The site on this target, a DUF4304 domain-containing protein from Phenylobacterium sp., posed a problem in two kinds of chemistry. An exposed strand edge offered backbone hydrogen bonds, while the aromatic, aliphatic and basic side chains around it needed partners of suitable shape and charge. All structures and binding effects here were computed, and only experiments could confirm them.

The target sequence was: MTRLSYTRALDNLLLPLGFERQKNMWTRVSGDIVEQLNLKKSWVDGSVTVNLFAKDRETERIIKTIPCKHPLWIIQYGVRFPQLIEGSDGRDLWWKNNPEGPAEVAGLAQRYALPWFASVVSLEDQAREWYVVPAGRTGRSAGAVR

The starting binder was: LVEIELDVPAVGLVIRITANSAEALKQAQGEVAKAFDLLFERAKGDPKLLAALKKDWKKDRKKIEDKIEEVEREEAAQ

Backbone model:
Amino acid sequence: MTRLSYTRALDNLLLPLGFERQKNMWTRVSGDIVEQLNLKKSWVDGSVTVNLFAKDRETERIIKTIPCKHPLWIIQYGVRFPQLIEGSDGRDLWWKNNPEGPAEVAGLAQRYALPWFASVVSLEDQAREWYVVPAGRTGRSAGAVR
Amino acid sequence: LVEIELDVPAVGLVIRITANSAEALKQAQGEVAKAFDLLFERAKGDPKLLAALKKDWKKDRKKIEDKIEEVEREEAAQ
């Protein structure tokens, strides 16, 4: 009997909500934000975790369309979704290849990842959780962009 | 344009750099190094976390350095 895979469990949750999947990445555009959920597999033991990334739709457009001779760069931050789970030690929460894992990950994604996406109002909010990000690095750099 | 993604699994952080040149990547590397310095400071008193962060930085730093070298070669060939 074929058991539920992590990819299939996430498809069952996310595709009805308007996400599109390419390999292990589920993407949905919500206004000015591109929401991404990435199922990351460990090369060592095949365990999995989930990364969440919210990015500005215009980030690459801005850097590509500004004719600039000076160095221009943007840093964007995302989160590993176990950091959002209450009581979790985000660095140690990987799911092994077992029959219960796929349903558990999908349930946690519904409970924690979807609300995180819904709460994102700017990419700077994500960065401020971990350390200070200069304002110009989330969509422009002062003086060098224009 | 060049783009690179870095993992920091010790704290669940994912970093994307988009840059228009090797010099831009070097400047972004400096900002990432500052971010890791802050993470190291926060991790003082937790030896396992600090060790995991240093491992993540070593891997991420090499990834950035390799990308800078690649871009420098492409720029020199123009």
């Amino acid at each position: 009997m074929t058991r539920l895979s992590y990819t299939r469990a996430l498809d069952n949750l996310l595709l009805p909500l308007g996400f599109e999947r390419q390999k292990n990445m589920w993407t949905r555009v919500s206004g000015d934000i591109v929401e991404q959920l990435n199922l990351k597999k460990s090369w060592v033991d095949g365990s999995v975790t989930v990364n969440l990334f919210a990015k500005d739709r215009e980030t690459e457009r801005i850097i590509k369309t500004i004719p600039c001779k000076h160095p221009l760069w943007i840093i964007q931050y995302g989160v590993r979704f176990p950091q959002l789970i209450e009581g979790s030690d985000g660095r140690d929460l990987w799911w092994k290849n077992n029959p219960e894992g796929p349903a558990e990950v999908a349930g946690l994604a519904q409970r924690y990842a979807l609300p995180w996406f819904a709460s994102v109002v700017s990419l700077e909010d994500q960065a401020r959780e971990w350390y200070v990000v200069p304002a110009g690095r989330t969509g422009r750099s002062a003086g060098a962009v224009r | 344009l060049v783009e690179i993604e870095l993992d920091v699994p010790a704290v669940g952080l994912v970093i994307r750099i988009t840059a228009n040149s090797a010099e831009a990547l070097k400047q972004a590397q400096g900002e990432v190094a500052k971010a890791f310095d802050l993470l190291f400071e926060r991790a003082k008193g937790d030896p396992k976390l600090l060790a995991a962060l240093k491992k993540d930085w070593k891997k991420d730093r090499k990834k950035i350095e390799d990308k800078i070298e690649e871009v420098e070669r492409e720029e020199a060939a123009q």

The binder's second strand paired with the target's backbone from Ile74 to Arg80, and its first helix lay over target Pro71, Trp73 and Ile75. Each mutant of the binder was compared with the parent sequence, the best design up to that point.

The first mutant combined P9E, R16H, I17M and A28I. Binder Pro9 had grazed target Gly90, Arg16 had lain on Phe53 near the like-charged Lys55, Ile17 had brushed Ile74 and Ile75, and Ala28 had rested on Trp73 and Ile75. The modelled interface deteriorated sharply, and no reliable pose emerged. A branched isoleucine may have crowded the helix contact, though any of the four could have contributed.

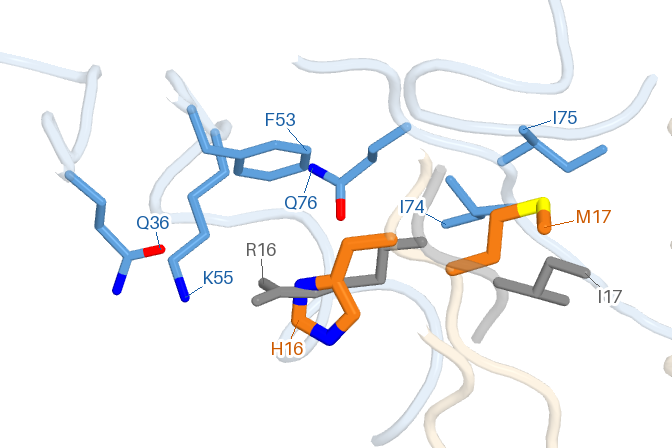
R16H and I17M overlaid on the parent pose near target Phe53, Lys55 and Ile75, with old side chains gray, new ones orange and target residues blue. In every panel, a dashed line is a polar contact in that particular model; the text follows the consensus of the predictions, so the two can differ.

Next came I15V, I17M, A28K and L38Y. Binder Ile15 had packed against target Tyr77, Ile17 and Ala28 had flanked Ile75, and Leu38 had made no lasting contact. Predicted binding was far weaker, with the placement uncertain. Valine would offer Tyr77 less surface, and lysine would bring length and charge to a nonpolar patch.

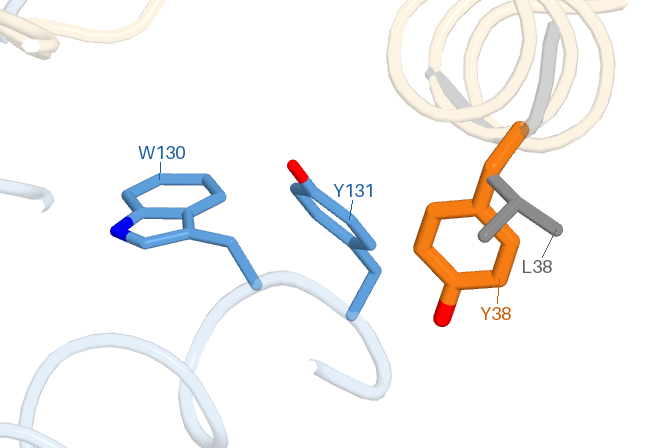
L38Y overlaid on the parent pose, with target Trp130 and Tyr131.

L13A and A28R changed a binder leucine lying against target Tyr77 and Trp130 and the alanine on Trp73 and Ile75. This pair was also predicted to bind much more weakly, without a convincing pose. Plausibly, one removed useful hydrophobic surface while the other added unwanted bulk.

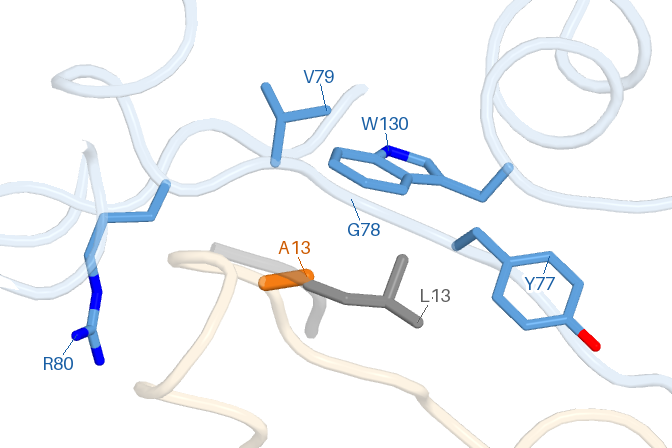
L13A overlaid on the parent pose near target Tyr77, Val79 and Trp130.

I17R and A24Q replaced the isoleucine skimming target Ile74 and Ile75 and an alanine nestled against Pro71 and Trp73. A large deterioration of the modelled interface followed, leaving the docking unresolved. Both put long polar groups in nonpolar surroundings, where shedding water is costly.

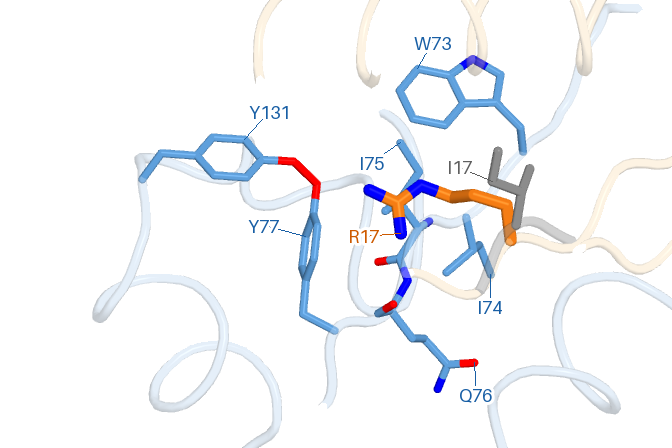
I17R overlaid on the parent pose beside target Ile74, Ile75 and Tyr77.

Another mutant carried L13E, I15Y, E31R and L49I. Binder Leu13 and Ile15 had shared target Tyr77, Glu31 had lain across Trp73 and Ile75, and Leu49 had no regular partner. It was predicted to bind far more weakly and could not be placed with confidence. A charge at position 13 or a charge reversal at 31 might have been responsible.

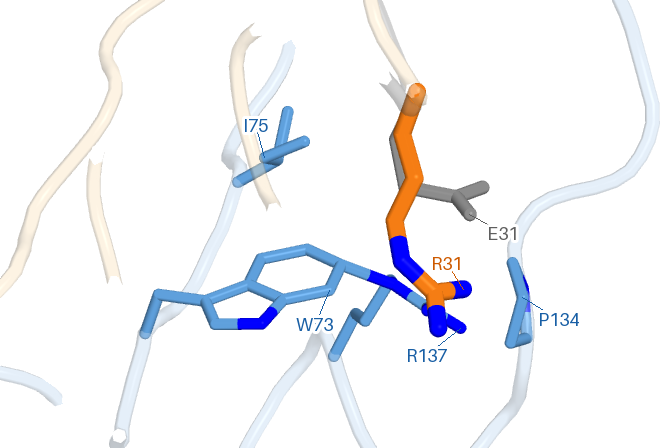
E31R overlaid on the parent pose, with target Trp73, Ile75 and Arg137.

G12E, A19W, S21L and D46K were tried together. Binder Gly12 had hydrogen-bonded to the backbone of target Arg80, Ala19 had lightly touched Ile63, Leu72 and Trp73, Ser21 had grazed Pro71, and Asp46 had no steady contact. The modelled interface deteriorated badly, with no trustworthy pose. Glycine permits backbone angles that other residues resist, which may have mattered at the start of the strand.

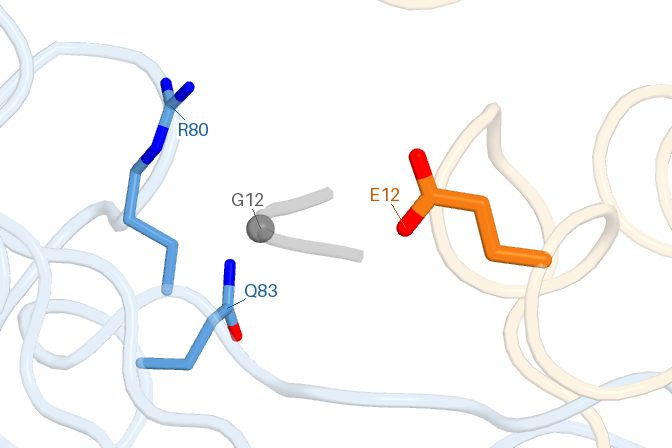
G12E overlaid on the parent pose near target Arg80 and Gln83.

With L1E, G12Y, V14F and T18M, the changes fell mainly on the paired strand. Binder Leu1 had touched target Ile63 and Lys64, while Gly12, Val14 and Thr18 had bonded to the backbones of Arg80, Gly78 and Ile74. Predicted binding fell steeply and the arrangement became uncertain. Valine and threonine, branched at the beta carbon, favor extended strands, so replacing both could have loosened the pairing.

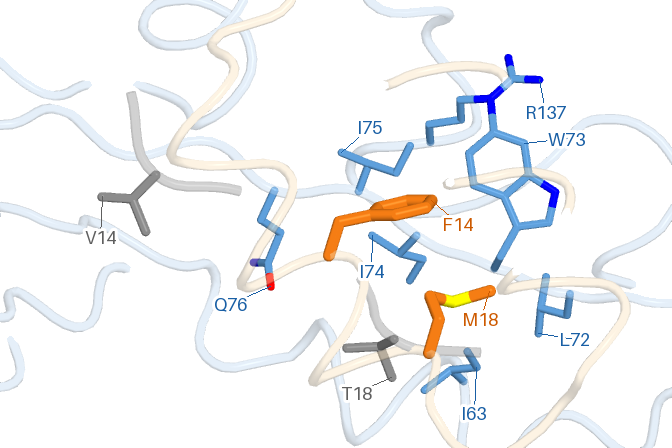
V14F and T18M overlaid on the parent pose, with target Ile63, Ile74 and Gln76.

In the mutant with E3H, A10W, G12E and I17M, binder Glu3 and Ala10 had lacked stable contacts, whereas Gly12 had paired with target Arg80 and Ile17 had brushed Ile75. Much weaker binding was predicted, again without a dependable pose. The changes at 12 and 17 were the natural suspects, although neither was isolated.

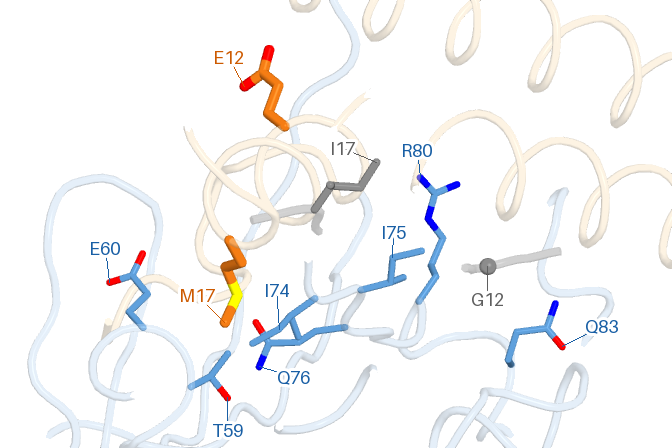
I17M and G12E overlaid on the parent pose near target Ile75, Arg80 and Gln83.

D7T, P9Q, E23D and A28F followed. Binder Asp7 had formed a salt bridge with target Lys40, Pro9 had skimmed Gly90, Glu23 had leaned on Pro71, and Ala28 had covered Trp73 and Ile75. The modelled interface deteriorated clearly, if less drastically, and the pose was doubtful. Threonine could not preserve the charge pair, and phenylalanine may have been too large.

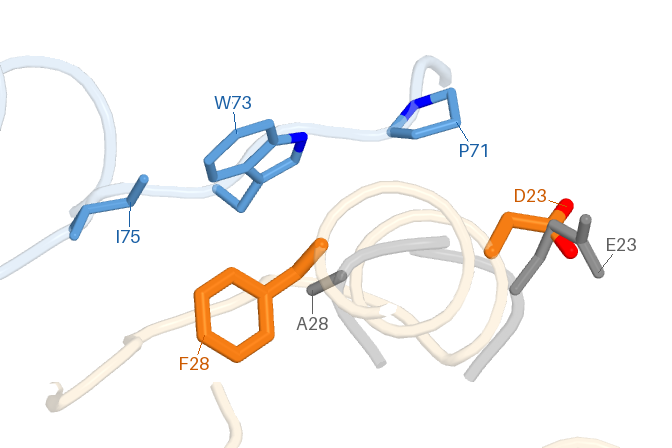
A28F and E23D, with target Pro71, Trp73 and Ile75.

G12W and A28W put tryptophan in place of the glycine bonded to target Arg80 and the alanine against Trp73 and Ile75. The mutant was predicted to bind far more weakly and found no settled position. Probably at least one site lacked room for an indole ring.

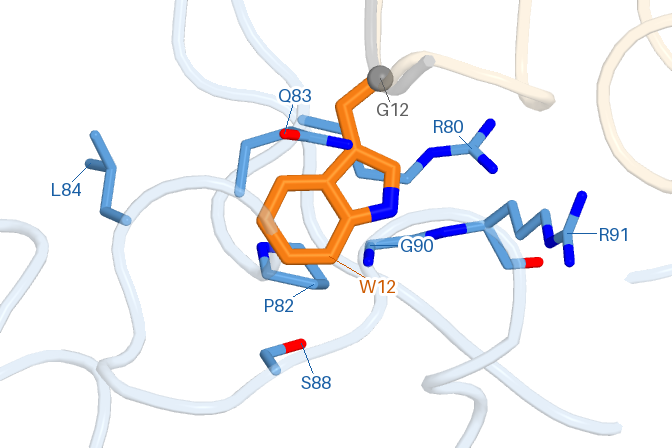
G12W overlaid on the parent pose among target Arg80, Gln83 and Gly90.

The next set was I17W, S21A, A28E and A35M. Binder Ile17, Ser21 and Ala35 had only grazed target Ile75, Pro71 and Tyr131, respectively, while Ala28 had sat on Trp73 and Ile75. Here the modelled interface deteriorated severely, with no credible docking. Extra bulk at 17 and a carboxylate at 28 could each have disturbed the packing around Ile75.

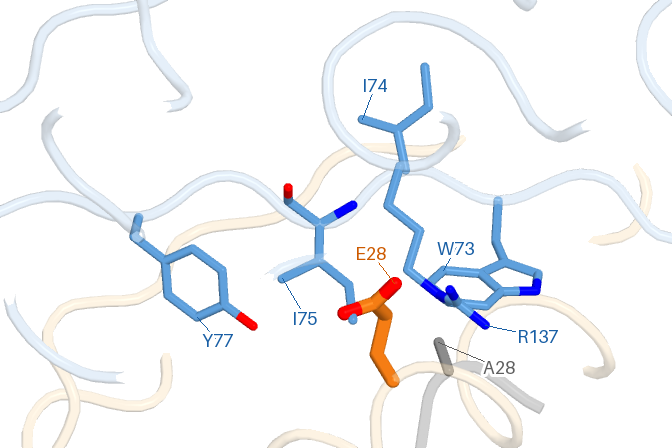
A28E overlaid on the parent pose beside target Trp73, Ile75 and Tyr77.

I17P and E31L altered the strand residue near target Ile74 and Ile75 and the glutamate spanning Trp73 and Ile75. Binding was predicted to be much weaker, and the pose was unreliable. Proline lacks an amide hydrogen and fits poorly within a strand, so it may have masked whatever leucine did.

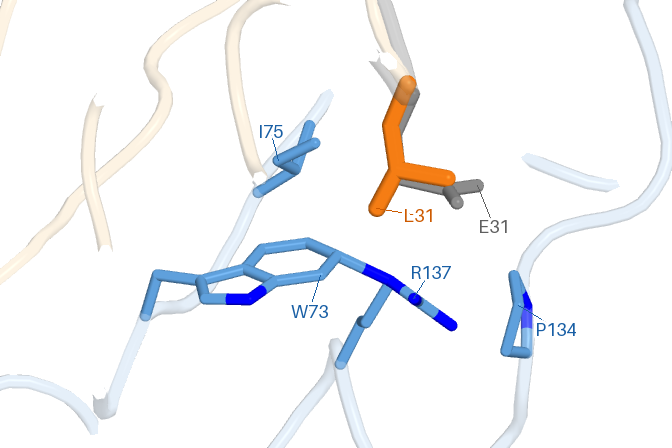
E31L overlaid on the parent pose near target Trp73, Ile75 and Arg137.

G12E, T18L, N20W and A35L reached both ends of the strand. Binder Gly12 and Thr18 had paired with target Arg80 and Ile74, Asn20 had hydrogen-bonded to the backbones of His70 and Leu72, and Ala35 had brushed Tyr131. The modelled interface suffered greatly, and no firm placement was found. Among other possible causes, tryptophan could not reproduce the bonding of asparagine's compact amide.

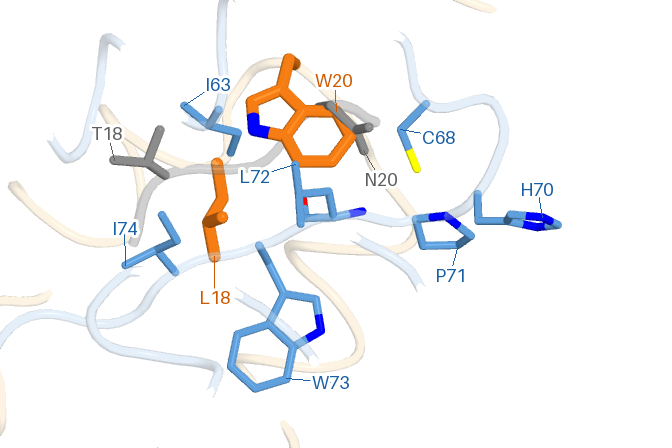
N20W and T18L overlaid on the parent pose, with target Ile63, His70 and Leu72.

V14K and D46E changed the valine that had packed on target Asn51 and paired with Gly78, along with an aspartate without steady contacts. The mutant was predicted to bind more weakly, with its position in doubt. Since D46E was conservative, the likelier cause was the new lysine, which gave up branching and would sit near target Lys40.

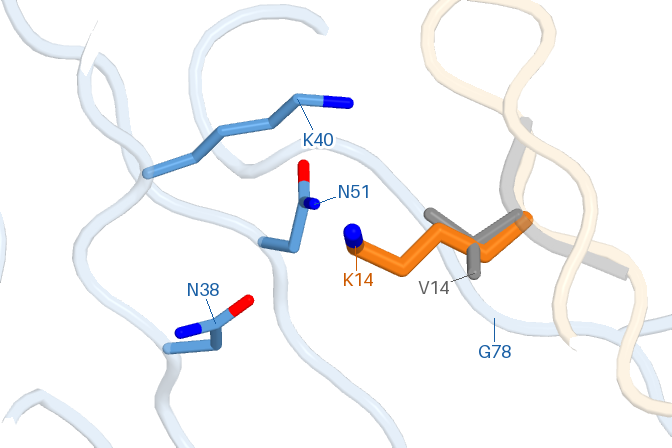
V14K overlaid on the parent pose near target Lys40, Asn51 and Gly78.

A24G and K48E altered the alanine against target Pro71 and Trp73 and a lysine with no persistent partner. The modelled interface was essentially unchanged in quality, and the starting design remained the parent sequence. Binder Gly24 only skimmed Pro71, Leu72 and Trp73. Binder Ala19 gained packing on Trp73, perhaps offsetting the contacts lost by Leu13 with Tyr77 and by Gln27 with Pro71.

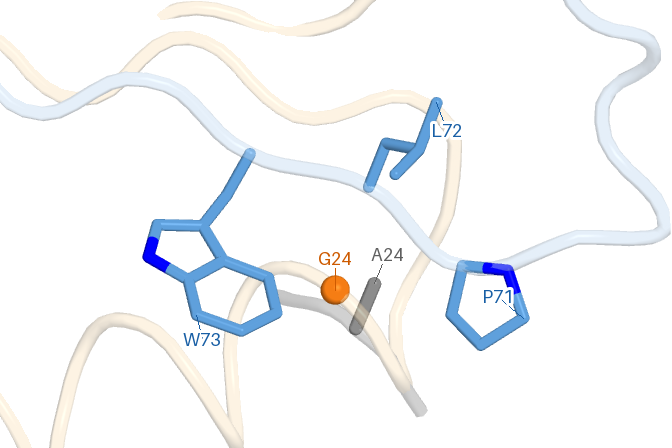
A24G beside target Pro71, Leu72 and Trp73.

V11T, R16Q, Q27M and A28P came next. Binder Val11 had grazed target Gln83, Arg16 had lain on Phe53 close to Lys55, Gln27 had touched Pro71 and hydrogen-bonded to Trp73, and Ala28 had rested on Trp73 and Ile75. The modelled interface improved, and this mutant became the parent sequence.

Binder Gln16 kept the Phe53 packing and the backbone bond to Gln76, and now hydrogen-bonded to Lys55, plausibly turning a repulsion into an attraction. Neutrality was no guarantee, since histidine there had belonged to a much poorer mutant. Binder Met27 packed on Trp73, compact Pro28 retained both of alanine's partners, and Thr11 still just brushed Gln83. Elsewhere, binder Glu5 gained a hydrogen bond to Asn51 and Ala19 met Trp73, while Glu23 and Ala24 lost packing on Pro71 and Trp73, respectively. No single mutation could be credited.

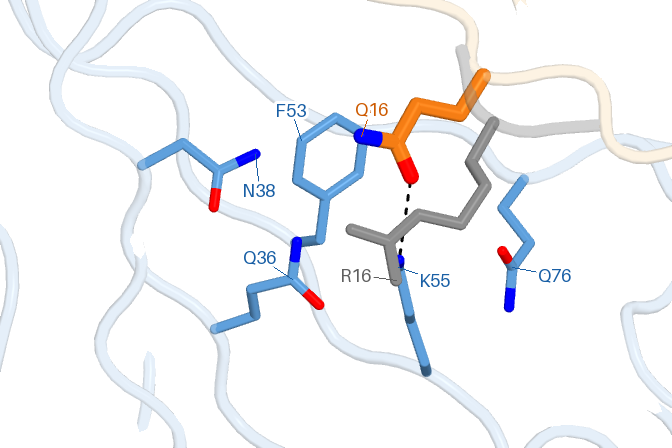
R16Q among target Phe53, Lys55 and Gln76.

On this parent sequence, V32A and A35E replaced a valine grazing target Ile75 and an alanine now packed against Tyr131. Predicted binding became far weaker, with no well-defined pose. Trimming the valine may have loosened the helix's packing, and glutamate may have been too large or polar for alanine's place.

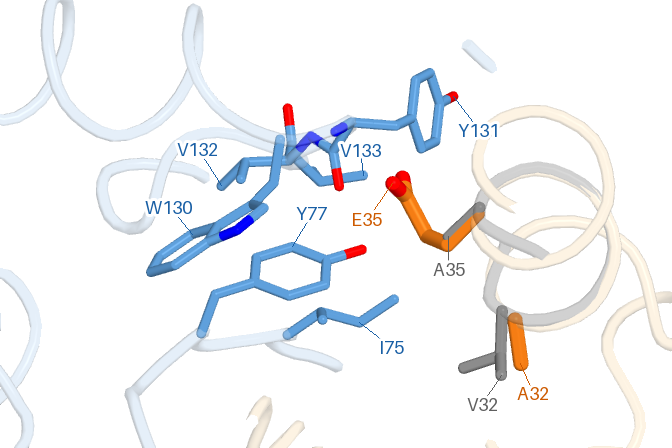
A35E and V32A overlaid on the parent pose near target Ile75, Tyr77 and Tyr131.

T11Y, T18L, E31Q and R42L were then combined. Binder Thr11 and Arg42 had lightly touched target Gln83 and Glu129, Thr18 had packed on Ile63 while pairing with Ile74, and Glu31 had covered Trp73 and Ile75. The modelled interface deteriorated markedly and the docking was uncertain. Leucine's weaker strand preference at 18, or the lost charge at 31, might have contributed.

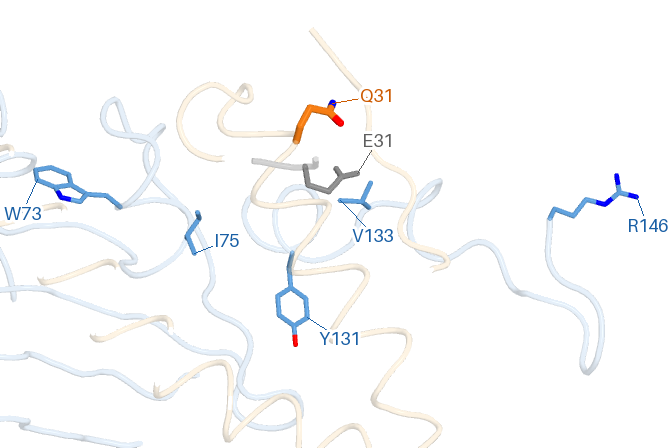
E31Q, with target Trp73, Ile75 and Arg146.

T11V and Q29P restored valine where threonine had brushed target Gln83 and changed a helix glutamine with no stable contact. This mutant was predicted to bind far more tightly and became the parent sequence. Binder Val11 made a backbone hydrogen bond to Gln83, Pro9 and Gly12 gained backbone bonds to Asp92 and Gly90, and Leu13 traded Tyr77 for Gln83. Binder Val14 lost its packing on Arg80, and Pro29 still had no steady partner. The better-anchored loop probably mattered, but the contacts did not reveal its cause: the starting design had Val11 without these bonds, so Pro29 may have acted indirectly.

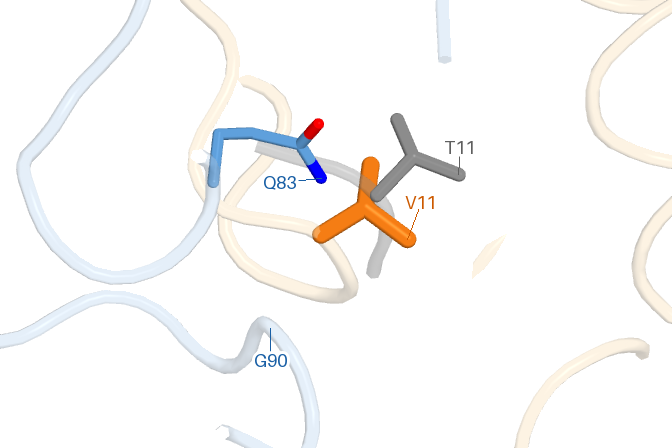
T11V near target Gln83 and Gly90.

That mutant was the best overall, carrying R16Q, Q27M, A28P and Q29P, with a confidently modelled interface and much tighter predicted binding than the start.

Its sequence was: LVEIELDVPAVGLVIQITANSAEALKMPPGEVAKAFDLLFERAKGDPKLLAALKKDWKKDRKKIEDKIEEVEREEAAQ

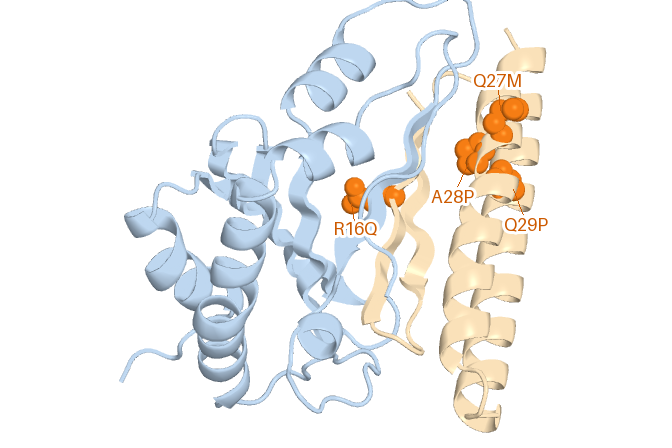
The final complex, with the target pale blue, the binder pale orange and side chains differing from the start as orange spheres.

The predictions favored a binder that paired with the target's strand edge and secured both ends, through Asn20 at target His70 and Leu72 and through the Pro9 to Gly12 backbone at Arg80, Gln83, Gly90 and Asp92. Along the binder strand they favored glycine at 12, aliphatic side chains at 13, 15 and 17, and beta-branched ones at 14 and 18. The target's basic residues suited acids at binder positions 5 and 7, facing Lys40, and a neutral amide at 16, facing Lys55. Over target Pro71, Trp73, Ile75 and Tyr77, the favored helix had small residues at 24 and 35, methionine at 27, compact proline at 28 and the original glutamate at 31, with a second proline at 29 making no steady contact. Because mutations always came in groups, the cautions remained inferences: avoid bulky or charged residues at 12 and 28, proline within the paired strand, and positive charge facing the target's lysines.